The target is a phage-related protein from Xanthomonadales: MTRESGLNDVHIDHIFAIELALEGLLPLLIDASPKRNEAIALLQTWAELETSKYEEIQLGELANTVLKRVHSMR

The starting binder is an antibody Fv: VH: QVQLQQPGAELVKPGASVKLSCKASGYTFTSSSMHWVKQRPGRGLEWIGRINLLADRIAYNEKFKSKATLTVDKPSSTAYMALSSLTSADSAVYYCARTDLETEYYEFYWGQGTTLTVSS VL: QAVVTQESALTTSPGETVTLTCRSSTGAIKDTQPLNWVQEKPDHLFTGLIGGFGNRIPGVPARFSGSLIGDKAALTITGGQTEDEAIYFCALKINGLRVFGGGTKLTVL

In silico complex, binder last:
């Protein structure tokens, strides 16, 4: 499988660490937030995108992961 | 308790339009999605579309984009589906169904359905 | 158009374990894709069983469980009962749309 042009192992590891941090922290912060409903609405917007663009597909997958974890905390 | 009230039956002539209603009670209307589903005898369920009231977004099944129009009246907690240019293929039971987006995860609560008969 | 496929019919006996499956034409079903299981009993009585992320809906008997098995979603009824005779639908969220399976008629003999 071919890596994306312009990225190296250090950048890929950095992006992965950011993704893990977002997936771990956002559910906790959103569930505790007085703006919980607004955050869920934004995540739903991203999860509901009809797209073939790679970055928007990945945004939707992240959104669904965060939604699942916010849900599981209740 | 969650209730979705739909008229039991509608009888309309081919070529006409109809506006089906779904009155919601027992939950926060604006923190959920309202879906519309078509069921014909001996066939499965066809998802028509939804209004996500939390995100203020509407999505349609491509098959129904030229047939159905989804709207809401927030003050009365009522969802509507307008069906146009009716034919006998539109004769079906139409359900509204809601998913809770705030406290419970995508749990479907169903209305009793409206039986639409398109007959000359 | 995405297609969601279910067995058209399955037969089981009281006390037996039966597994209904749900497959997507778009590929393996991920646990981040909301997928619901819904029961239809006679006279158009629809009851939700499994929420979009695999949780059993409150009030639903413990014998019902949702899972992912390989590329498919599964509804397992452990120790099925005669009142479980019904039609079961899965509904998968794919790119912001909902797609229902064709439904599985479960007969309990």
């Amino acid at each position: 499988m071919t890596r994306e042009s312009g990225l190296n192992d250090v950048h890929i590891d950095h992006i992965f660490a950011i993704e893990l941090a977002l997936e771990g922290l956002l559910p906790l912060l959103i569930d505790a937030s007085p703006k919980r409903n607004e955050a869920i609405a934004l995540l739903q917007t991203w999860a509901e995108l009809e797209t073939s663009k790679y970055e928007e597909i990945q945004l939707g997958e992240l959104a669904n992961t965060v939604l699942k974890r916010v849900h599981s905390m209740r | 308790q969650v209730q979705l009230q739909q008229p039991g039956a509608e009888l309309v002539k081919p070529g006409a339009s109809v506006k089906l209603s779904c009155k919601a009670s027992g939950y926060t209307f604006t923190s959920s999605s309202m879906h519309w589903v078509k069921q014909r005898p001996g066939r499965g369920l066809e998802w028509i579309g939804r209004i996500n009231l939390l995100a203020d977004r509407i999505a349609y099944n491509e098959k129904f984009k030229s047939k159905a129009t989804l709207t809401v009246d927030k003050p009365s907690s009522t969802a509507y589906m307008a069906l146009s240019s009716l034919t006998s293929a539109d004769s079906a039971v139409y359900y509204c169904a809601r998913t809770d987006l705030e406290t419970e995860y995508y749990e479907f609560y169903w209305g009793q359905g409206t039986t639409l008969t398109v007959s000359s | 158009q995405a297609v969601v496929t279910q067995e058209s019919a399955l037969t089981t006996s009281p006390g037996e374990t039966v597994t209904l499956t749900c497959r997507s034409s778009t590929g393996a079903i991920k646990d981040t894709q909301p997928l619901n299981w819904v029961q239809e009993k006679p006279d158009h009585l629809f009851t939700g069983l499994i929420g979009g992320f695999g949780n059993r809906i409150p009030g639903v008997p413990a014998r019902f469980s949702g899972s992912l098995i390989g590329d498919k979603a599964a509804l397992t009824i452990t120790g099925g009962q005669t009142e479980d005779e019904a039609i079961y639908f899965c509904a998968l969220k794919i790119n912001g749309l909902r797609v229902f399976g064709g439904g599985t008629k479960l007969t309990v003999l």

The site is mostly helical. It spans target residues from Asn37 to Glu48 and from Glu61 to His71, along with loop residues Leu49 and Glu50. Binder residues are marked VH or VL and numbered sequentially along each chain; unmarked residues belong to the target. All structures and effects on binding are computed rather than measured. Each variant is made from and compared with the reference, the best design so far.

The starting reference has no reliable binding pose, so its contacts are unknown. With VH p.Tyr105Ser / VL p.Asn95Trp, in CDR-H3 and CDR-L3, does the binder become less sticky toward the target?

Prediction: Yes, less sticky, and the reference stays. The variant cannot be placed reliably either, so contacts offer no explanation.

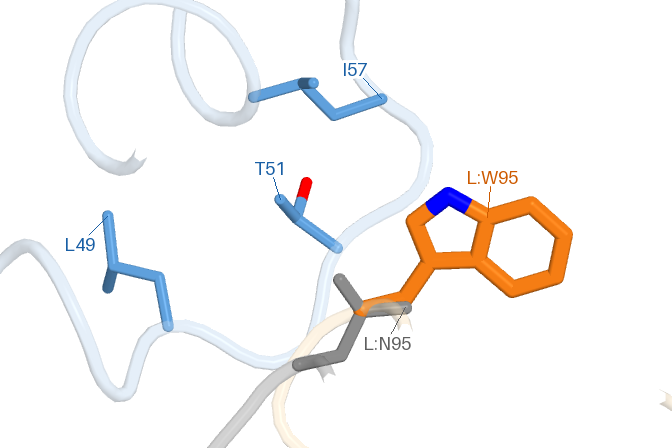
VL p.Asn95Trp is shown with target Leu49, Thr51 and Ile57; close-ups have the old side chain gray, the new one orange and target residues blue. In every panel, a dashed line is a polar contact in that particular model; the description keeps to bonds found in a majority of the models.

VH Tyr106 in CDR-H3 and VL Phe53 in CDR-L2 are aromatic residues with no assigned partners. Is binding lower or higher after VH p.Tyr106Ser / VL p.Phe53Gln?

Prediction: Lower, and neither substitution is kept. The pose remains uncertain, and the loss cannot be traced to either position.

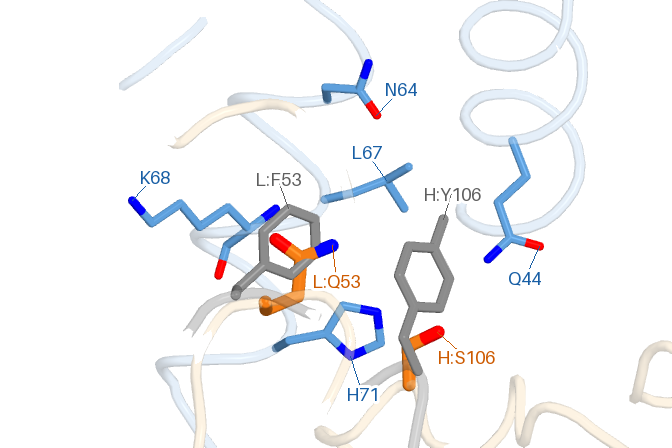
VH p.Tyr106Ser / VL p.Phe53Gln is shown with target Gln44, Asn64, Leu67, Lys68 and His71.

VL Gly96 in CDR-L3 also has no known contacts. Briefly: what does VL p.Gly96Thr do to binding?

Prediction: It impairs binding, so glycine stays. Threonine adds bulk and restricts the backbone, but without a trustworthy pose the cause remains open.

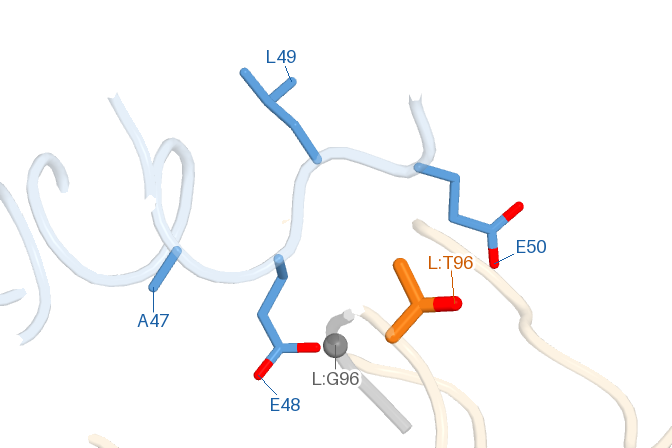
VL p.Gly96Thr is shown with target Ala47, Glu48, Leu49 and Glu50.

VH p.Glu102Lys reverses a charge in CDR-H3, where the glutamate's partners are unknown. Does the binder become less sticky?

Prediction: No, it becomes stickier, and this variant is the new reference. A credible pose emerges, with VH Lys102 resting against Asn37. Since Glu38 lies nearby, removing the binder's negative charge may relieve repulsion.

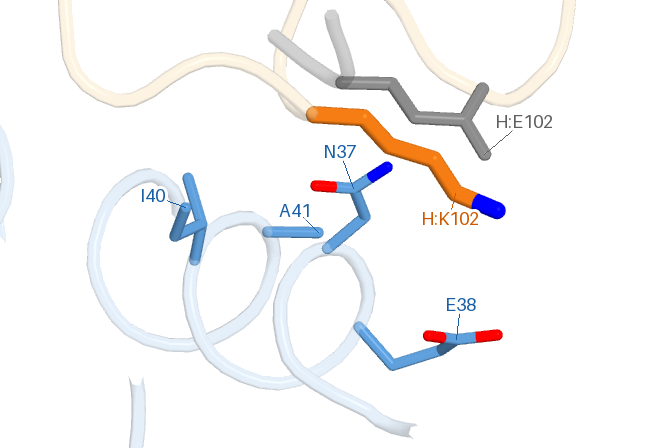
VH p.Glu102Lys is shown with target Asn37, Glu38, Ile40 and Ala41, the old binder overlaid on the new pose.

VL Phe53 now lies against Leu67 and Lys68. Is binding lower or higher after VL p.Phe53Tyr, which adds a hydroxyl to the ring?

Prediction: Neither; it is essentially the same, and the reference stays. Tyrosine keeps those neighbours and also reaches His71. The shared aromatic ring probably does similar work in both residues.

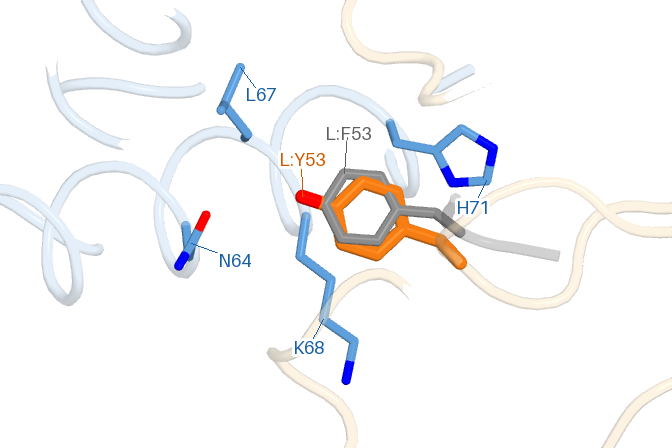
VL p.Phe53Tyr is shown with target Asn64, Leu67, Lys68 and His71.

VL Lys93 in CDR-L3 only grazes Gln44, Ala47, Glu48 and Asn64. Briefly: how does VL p.Lys93Arg affect binding?

Prediction: It improves binding and is carried forward. VL Arg93 hydrogen-bonds to Gln44 and Asn64 and sits against Ala47. The charge is unchanged, so the likely advantage is arginine's longer reach and broad guanidinium group, which can bridge the target's amide side chains.

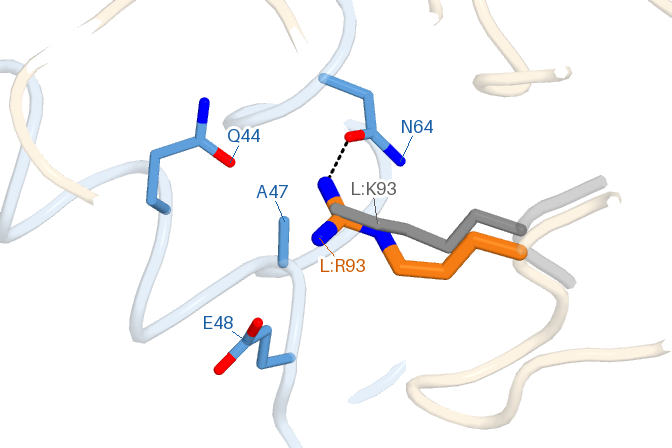
VL p.Lys93Arg is shown with target Gln44, Ala47, Glu48 and Asn64.

VH Thr103 in CDR-H3 hydrogen-bonds to Gln44 through its backbone. With VH p.Thr103Asp, does the binder become less sticky?

Prediction: No, about equally sticky, and threonine stays. Aspartate loses that bond and merely brushes His71. Elsewhere, VH Asn52 gains packing with Thr45 and VL Arg93 with Glu48, while VH Glu104 leaves Val70 and VL Thr32 leaves Thr65. These shifts may roughly cancel.

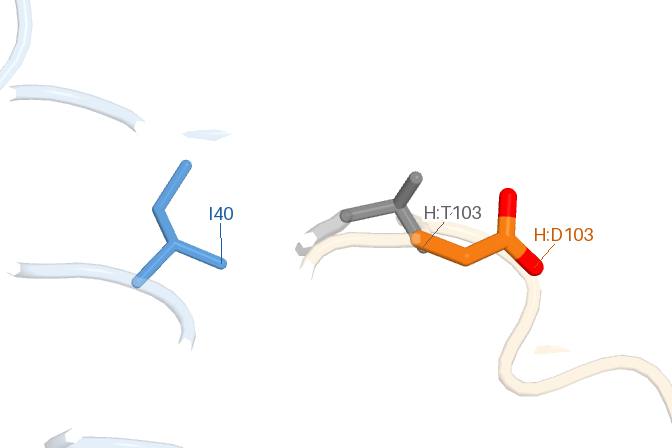
VH p.Thr103Asp is shown with target Ile40.

VH Leu101 in CDR-H3 nestles against Ala41 and Gln44, and its backbone hydrogen-bonds to that of Ala41. Is binding lower or higher after VH p.Leu101Phe?

Prediction: Far lower, so leucine stays. The variant has no dependable pose. Where the backbones approach so closely, there is probably too little room for a rigid aromatic ring, even though it is hydrophobic like leucine.

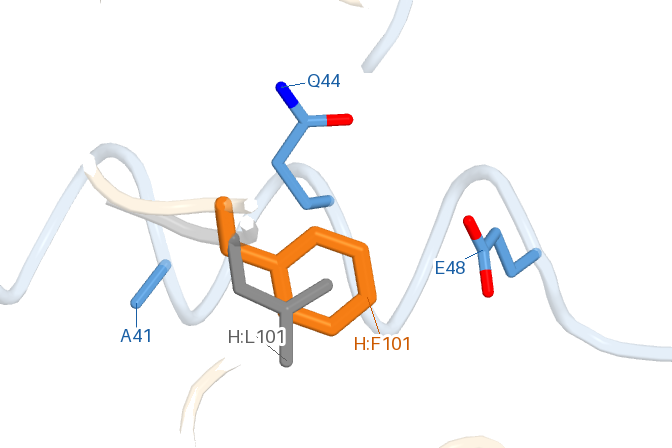
VH p.Leu101Phe is shown with target Ala41, Gln44 and Glu48.

VH Asn52 in CDR-H2 hydrogen-bonds to Thr45 and Glu48, while VL Gly96 skims Ala47 through Glu50. Briefly: what does VH p.Asn52Tyr / VL p.Gly96Lys do to binding?

Prediction: It severely impairs binding, and the reference stays. The binder can no longer be placed with confidence. Tyrosine might disrupt the asparagine's bonds, and lysine might crowd the target, but their effects cannot be separated.

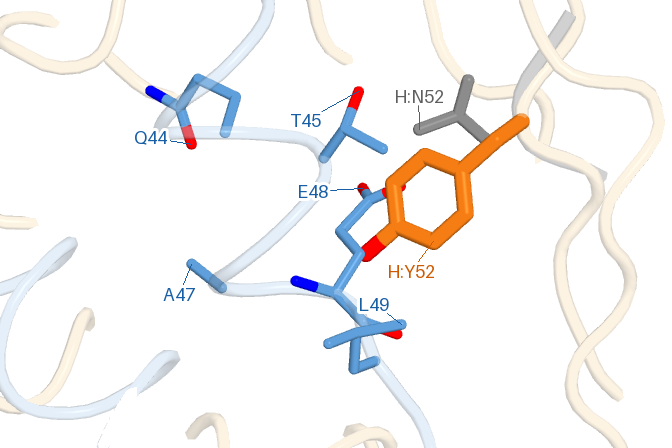
VH p.Asn52Tyr is shown with target Gln44, Thr45, Ala47, Glu48 and Leu49, the variant overlaid on the earlier pose.

VL Arg93 bonds to Gln44 and Asn64 and touches Ala47. With VL p.Arg93Ser, does the binder become less sticky?

Prediction: Yes, less sticky, so arginine stays. Serine makes no consistent target contact. The bond from VH Asn52 to Thr45 also disappears, as does the packing of VH Glu104 against Val70. Together with the lysine comparison, this suggests that both reach and hydrogen-bonding geometry matter here.

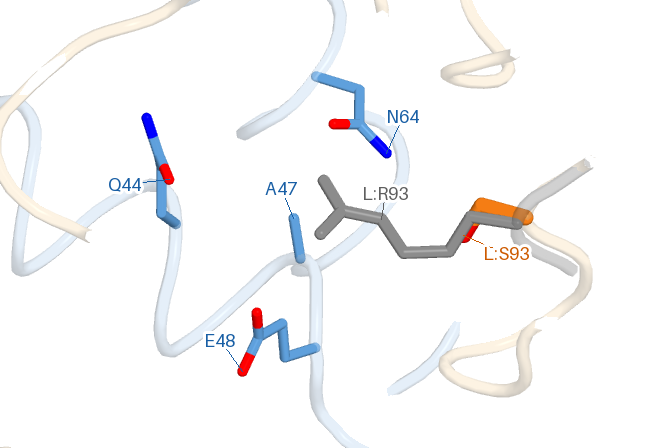
VL p.Arg93Ser is shown with target Gln44, Ala47, Glu48 and Asn64.

In CDR-H3, VH Glu104 forms a salt bridge with Arg36 and touches Val70 and His71, while VH Tyr106 leans on Gln44. Is binding lower or higher after VH p.Glu104Thr / VH p.Tyr106Gln?

Prediction: Higher, and both substitutions enter the reference. VH Thr104 gives up the salt bridge, fits against Ile40, Val70 and His71, and hydrogen-bonds to His71. VH Gln106 still touches Gln44 and now hydrogen-bonds to it. Lys68 loses its salt bridge with VL Asp31 but gains packing with VL Thr32. Threonine's methyl and hydroxyl plausibly suit this partly nonpolar patch, and glutamine can pair amide with amide, though this variant isolates neither effect.

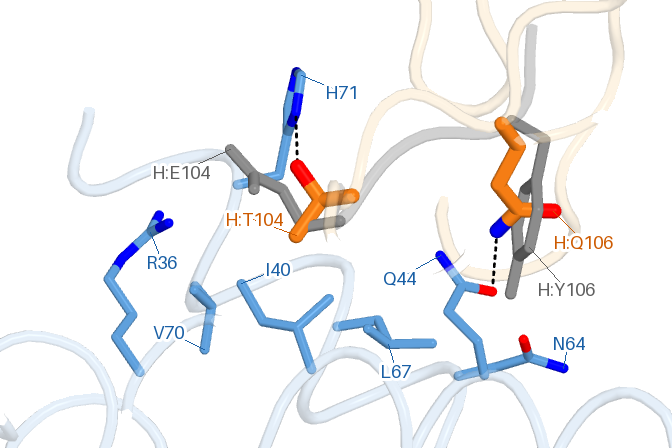
VH p.Glu104Thr / VH p.Tyr106Gln is shown with target Arg36, Ile40, Gln44, Val70 and His71, among others.

VL Asn95 makes only glancing contact with Leu49, Glu50, Thr51 and Ile57. Briefly: how does VL p.Asn95Tyr affect binding?

Prediction: It has essentially no effect, and asparagine stays. Tyrosine settles against Ile57, but this contact may be too peripheral to contribute much.

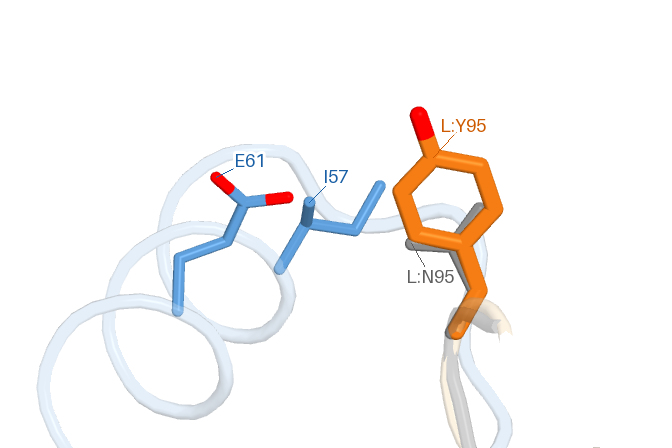
VL p.Asn95Tyr is shown with target Ile57 and Glu61.

VH Lys102 rests against Asn37. With VH p.Lys102Met, which keeps a long side chain but removes its charge, does the binder become less sticky?

Prediction: No, about equally sticky, and the reference keeps lysine. Methionine touches Asn37 and Glu38. A positive charge therefore seems dispensable, supporting the idea that the earlier gain comes from removing glutamate.

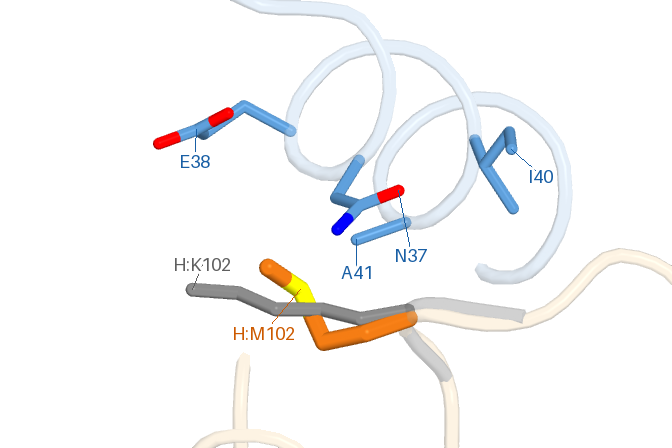
VH p.Lys102Met is shown with target Asn37, Glu38, Ile40 and Ala41.

VH Thr104 contacts Ile40, Val70 and His71, with a hydrogen bond to the histidine. Is binding lower or higher after VH p.Thr104Asn?

Prediction: Far lower, so threonine stays. Asparagine loses those contacts and only grazes Gln44. VL Arg93 loses its bond to Gln44 and VL Thr32 its packing with Lys68, although the VH Leu101 backbone gains a bond to Gln44. Polarity alone appears insufficient: asparagine lacks the branching methyl that probably seats threonine beside Ile40 and Val70.

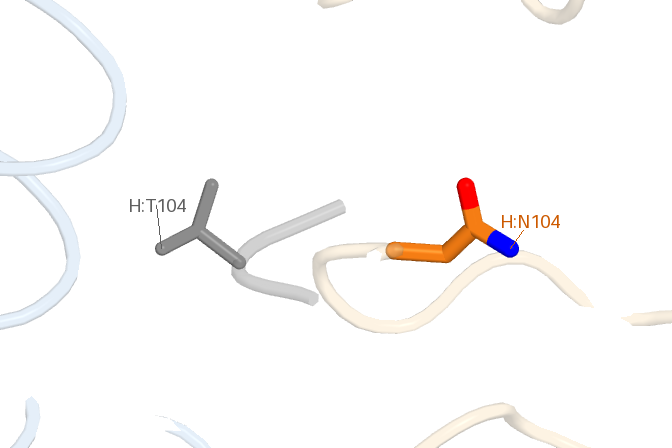
VH p.Thr104Asn is shown with the old binder overlaid on the new pose and no target residue near enough to draw.

VH Tyr105 lies against His71, and VL Phe53 now touches Leu67, Lys68 and His71. Briefly: what does VH p.Tyr105Asp / VL p.Phe53Tyr do to binding?

Prediction: It improves binding, and both substitutions are carried forward. VH Asp105 scarcely reaches His71, while VL Tyr53 contacts Lys68 and His71. VL Thr32 gains packing with Asn64, and VH Ala59 loses contact with Glu50. These contacts do not readily explain the gain. The neutral result for VL p.Phe53Tyr alone hints at a role for aspartate or the combination, but it comes from an earlier reference.

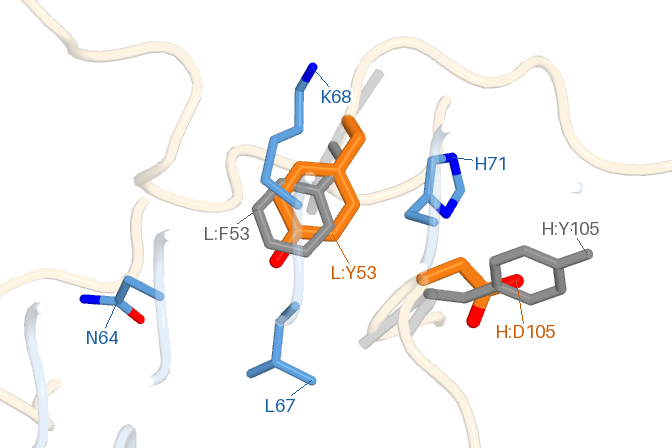
VH p.Tyr105Asp / VL p.Phe53Tyr is shown with target Asn64, Leu67, Lys68 and His71.

In this reference, VH Thr104 still sits against Ile40, Val70 and His71 and bonds to the histidine. With VH p.Thr104Glu, which restores the starting residue, does the binder become less sticky?

Prediction: Yes, less sticky, and threonine stays. Glutamate regains the Arg36 salt bridge, bonds to Gln44 through its backbone and touches Leu67 and His71; VL Tyr53 also reaches Leu67. However, the Ile40 and Val70 packing and the His71 hydrogen bond are gone. Asparagine loses these too, suggesting that threonine's close fit is worth more than the salt bridge.

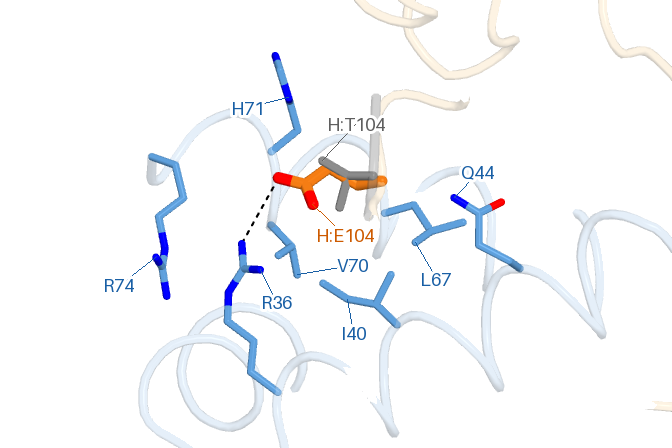
VH p.Thr104Glu is shown with target Arg36, Ile40, Gln44, Leu67, Val70, His71 and Arg74.

The best design overall carries VH p.Glu102Lys / VH p.Glu104Thr / VH p.Tyr105Asp / VH p.Tyr106Gln / VL p.Phe53Tyr / VL p.Lys93Arg. It has a confidently modelled interface and is predicted to bind far better than the start.

Its sequence is: VH: QVQLQQPGAELVKPGASVKLSCKASGYTFTSSSMHWVKQRPGRGLEWIGRINLLADRIAYNEKFKSKATLTVDKPSSTAYMALSSLTSADSAVYYCARTDLKTTDQEFYWGQGTTLTVSS VL: QAVVTQESALTTSPGETVTLTCRSSTGAIKDTQPLNWVQEKPDHLFTGLIGGYGNRIPGVPARFSGSLIGDKAALTITGGQTEDEAIYFCALRINGLRVFGGGTKLTVL

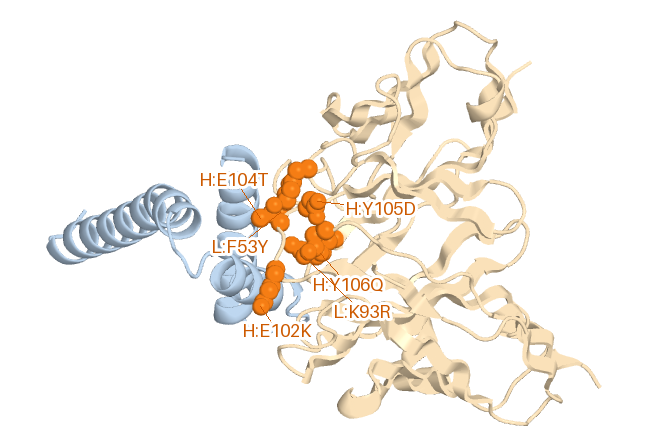
The whole final complex is shown with the target pale blue, the binder pale orange and side chains that differ from the start as orange spheres.

The predictions favor a binder that surrounds Gln44 with hydrogen-bonding partners: VL Arg93, which also reaches Asn64, VH Gln106 and the backbone of VH Thr103. They favor leucine at VH 101, close against Ala41, and compact, branched threonine at VH 104, meeting Ile40, Val70 and His71. At VH 102, a long neutral or positive side chain serves.

In the final model, VH Ser33, VH Arg50 and VH Asn52 hold Glu48 through polar contacts, while VL Asp31, VL Thr32 and an aromatic ring at VL 53 cover the helix around Lys68. Their individual contributions remain uncertain.

The predictions argue against glutamate at VH 102 or VH 104, asparagine at VH 104, phenylalanine at VH 101, and lysine or serine at VL 93. They also suggest caution in enlarging VL Gly96. On this target, a side chain's shape and hydrogen-bonding geometry appear to be better guides than an added peripheral contact or salt bridge.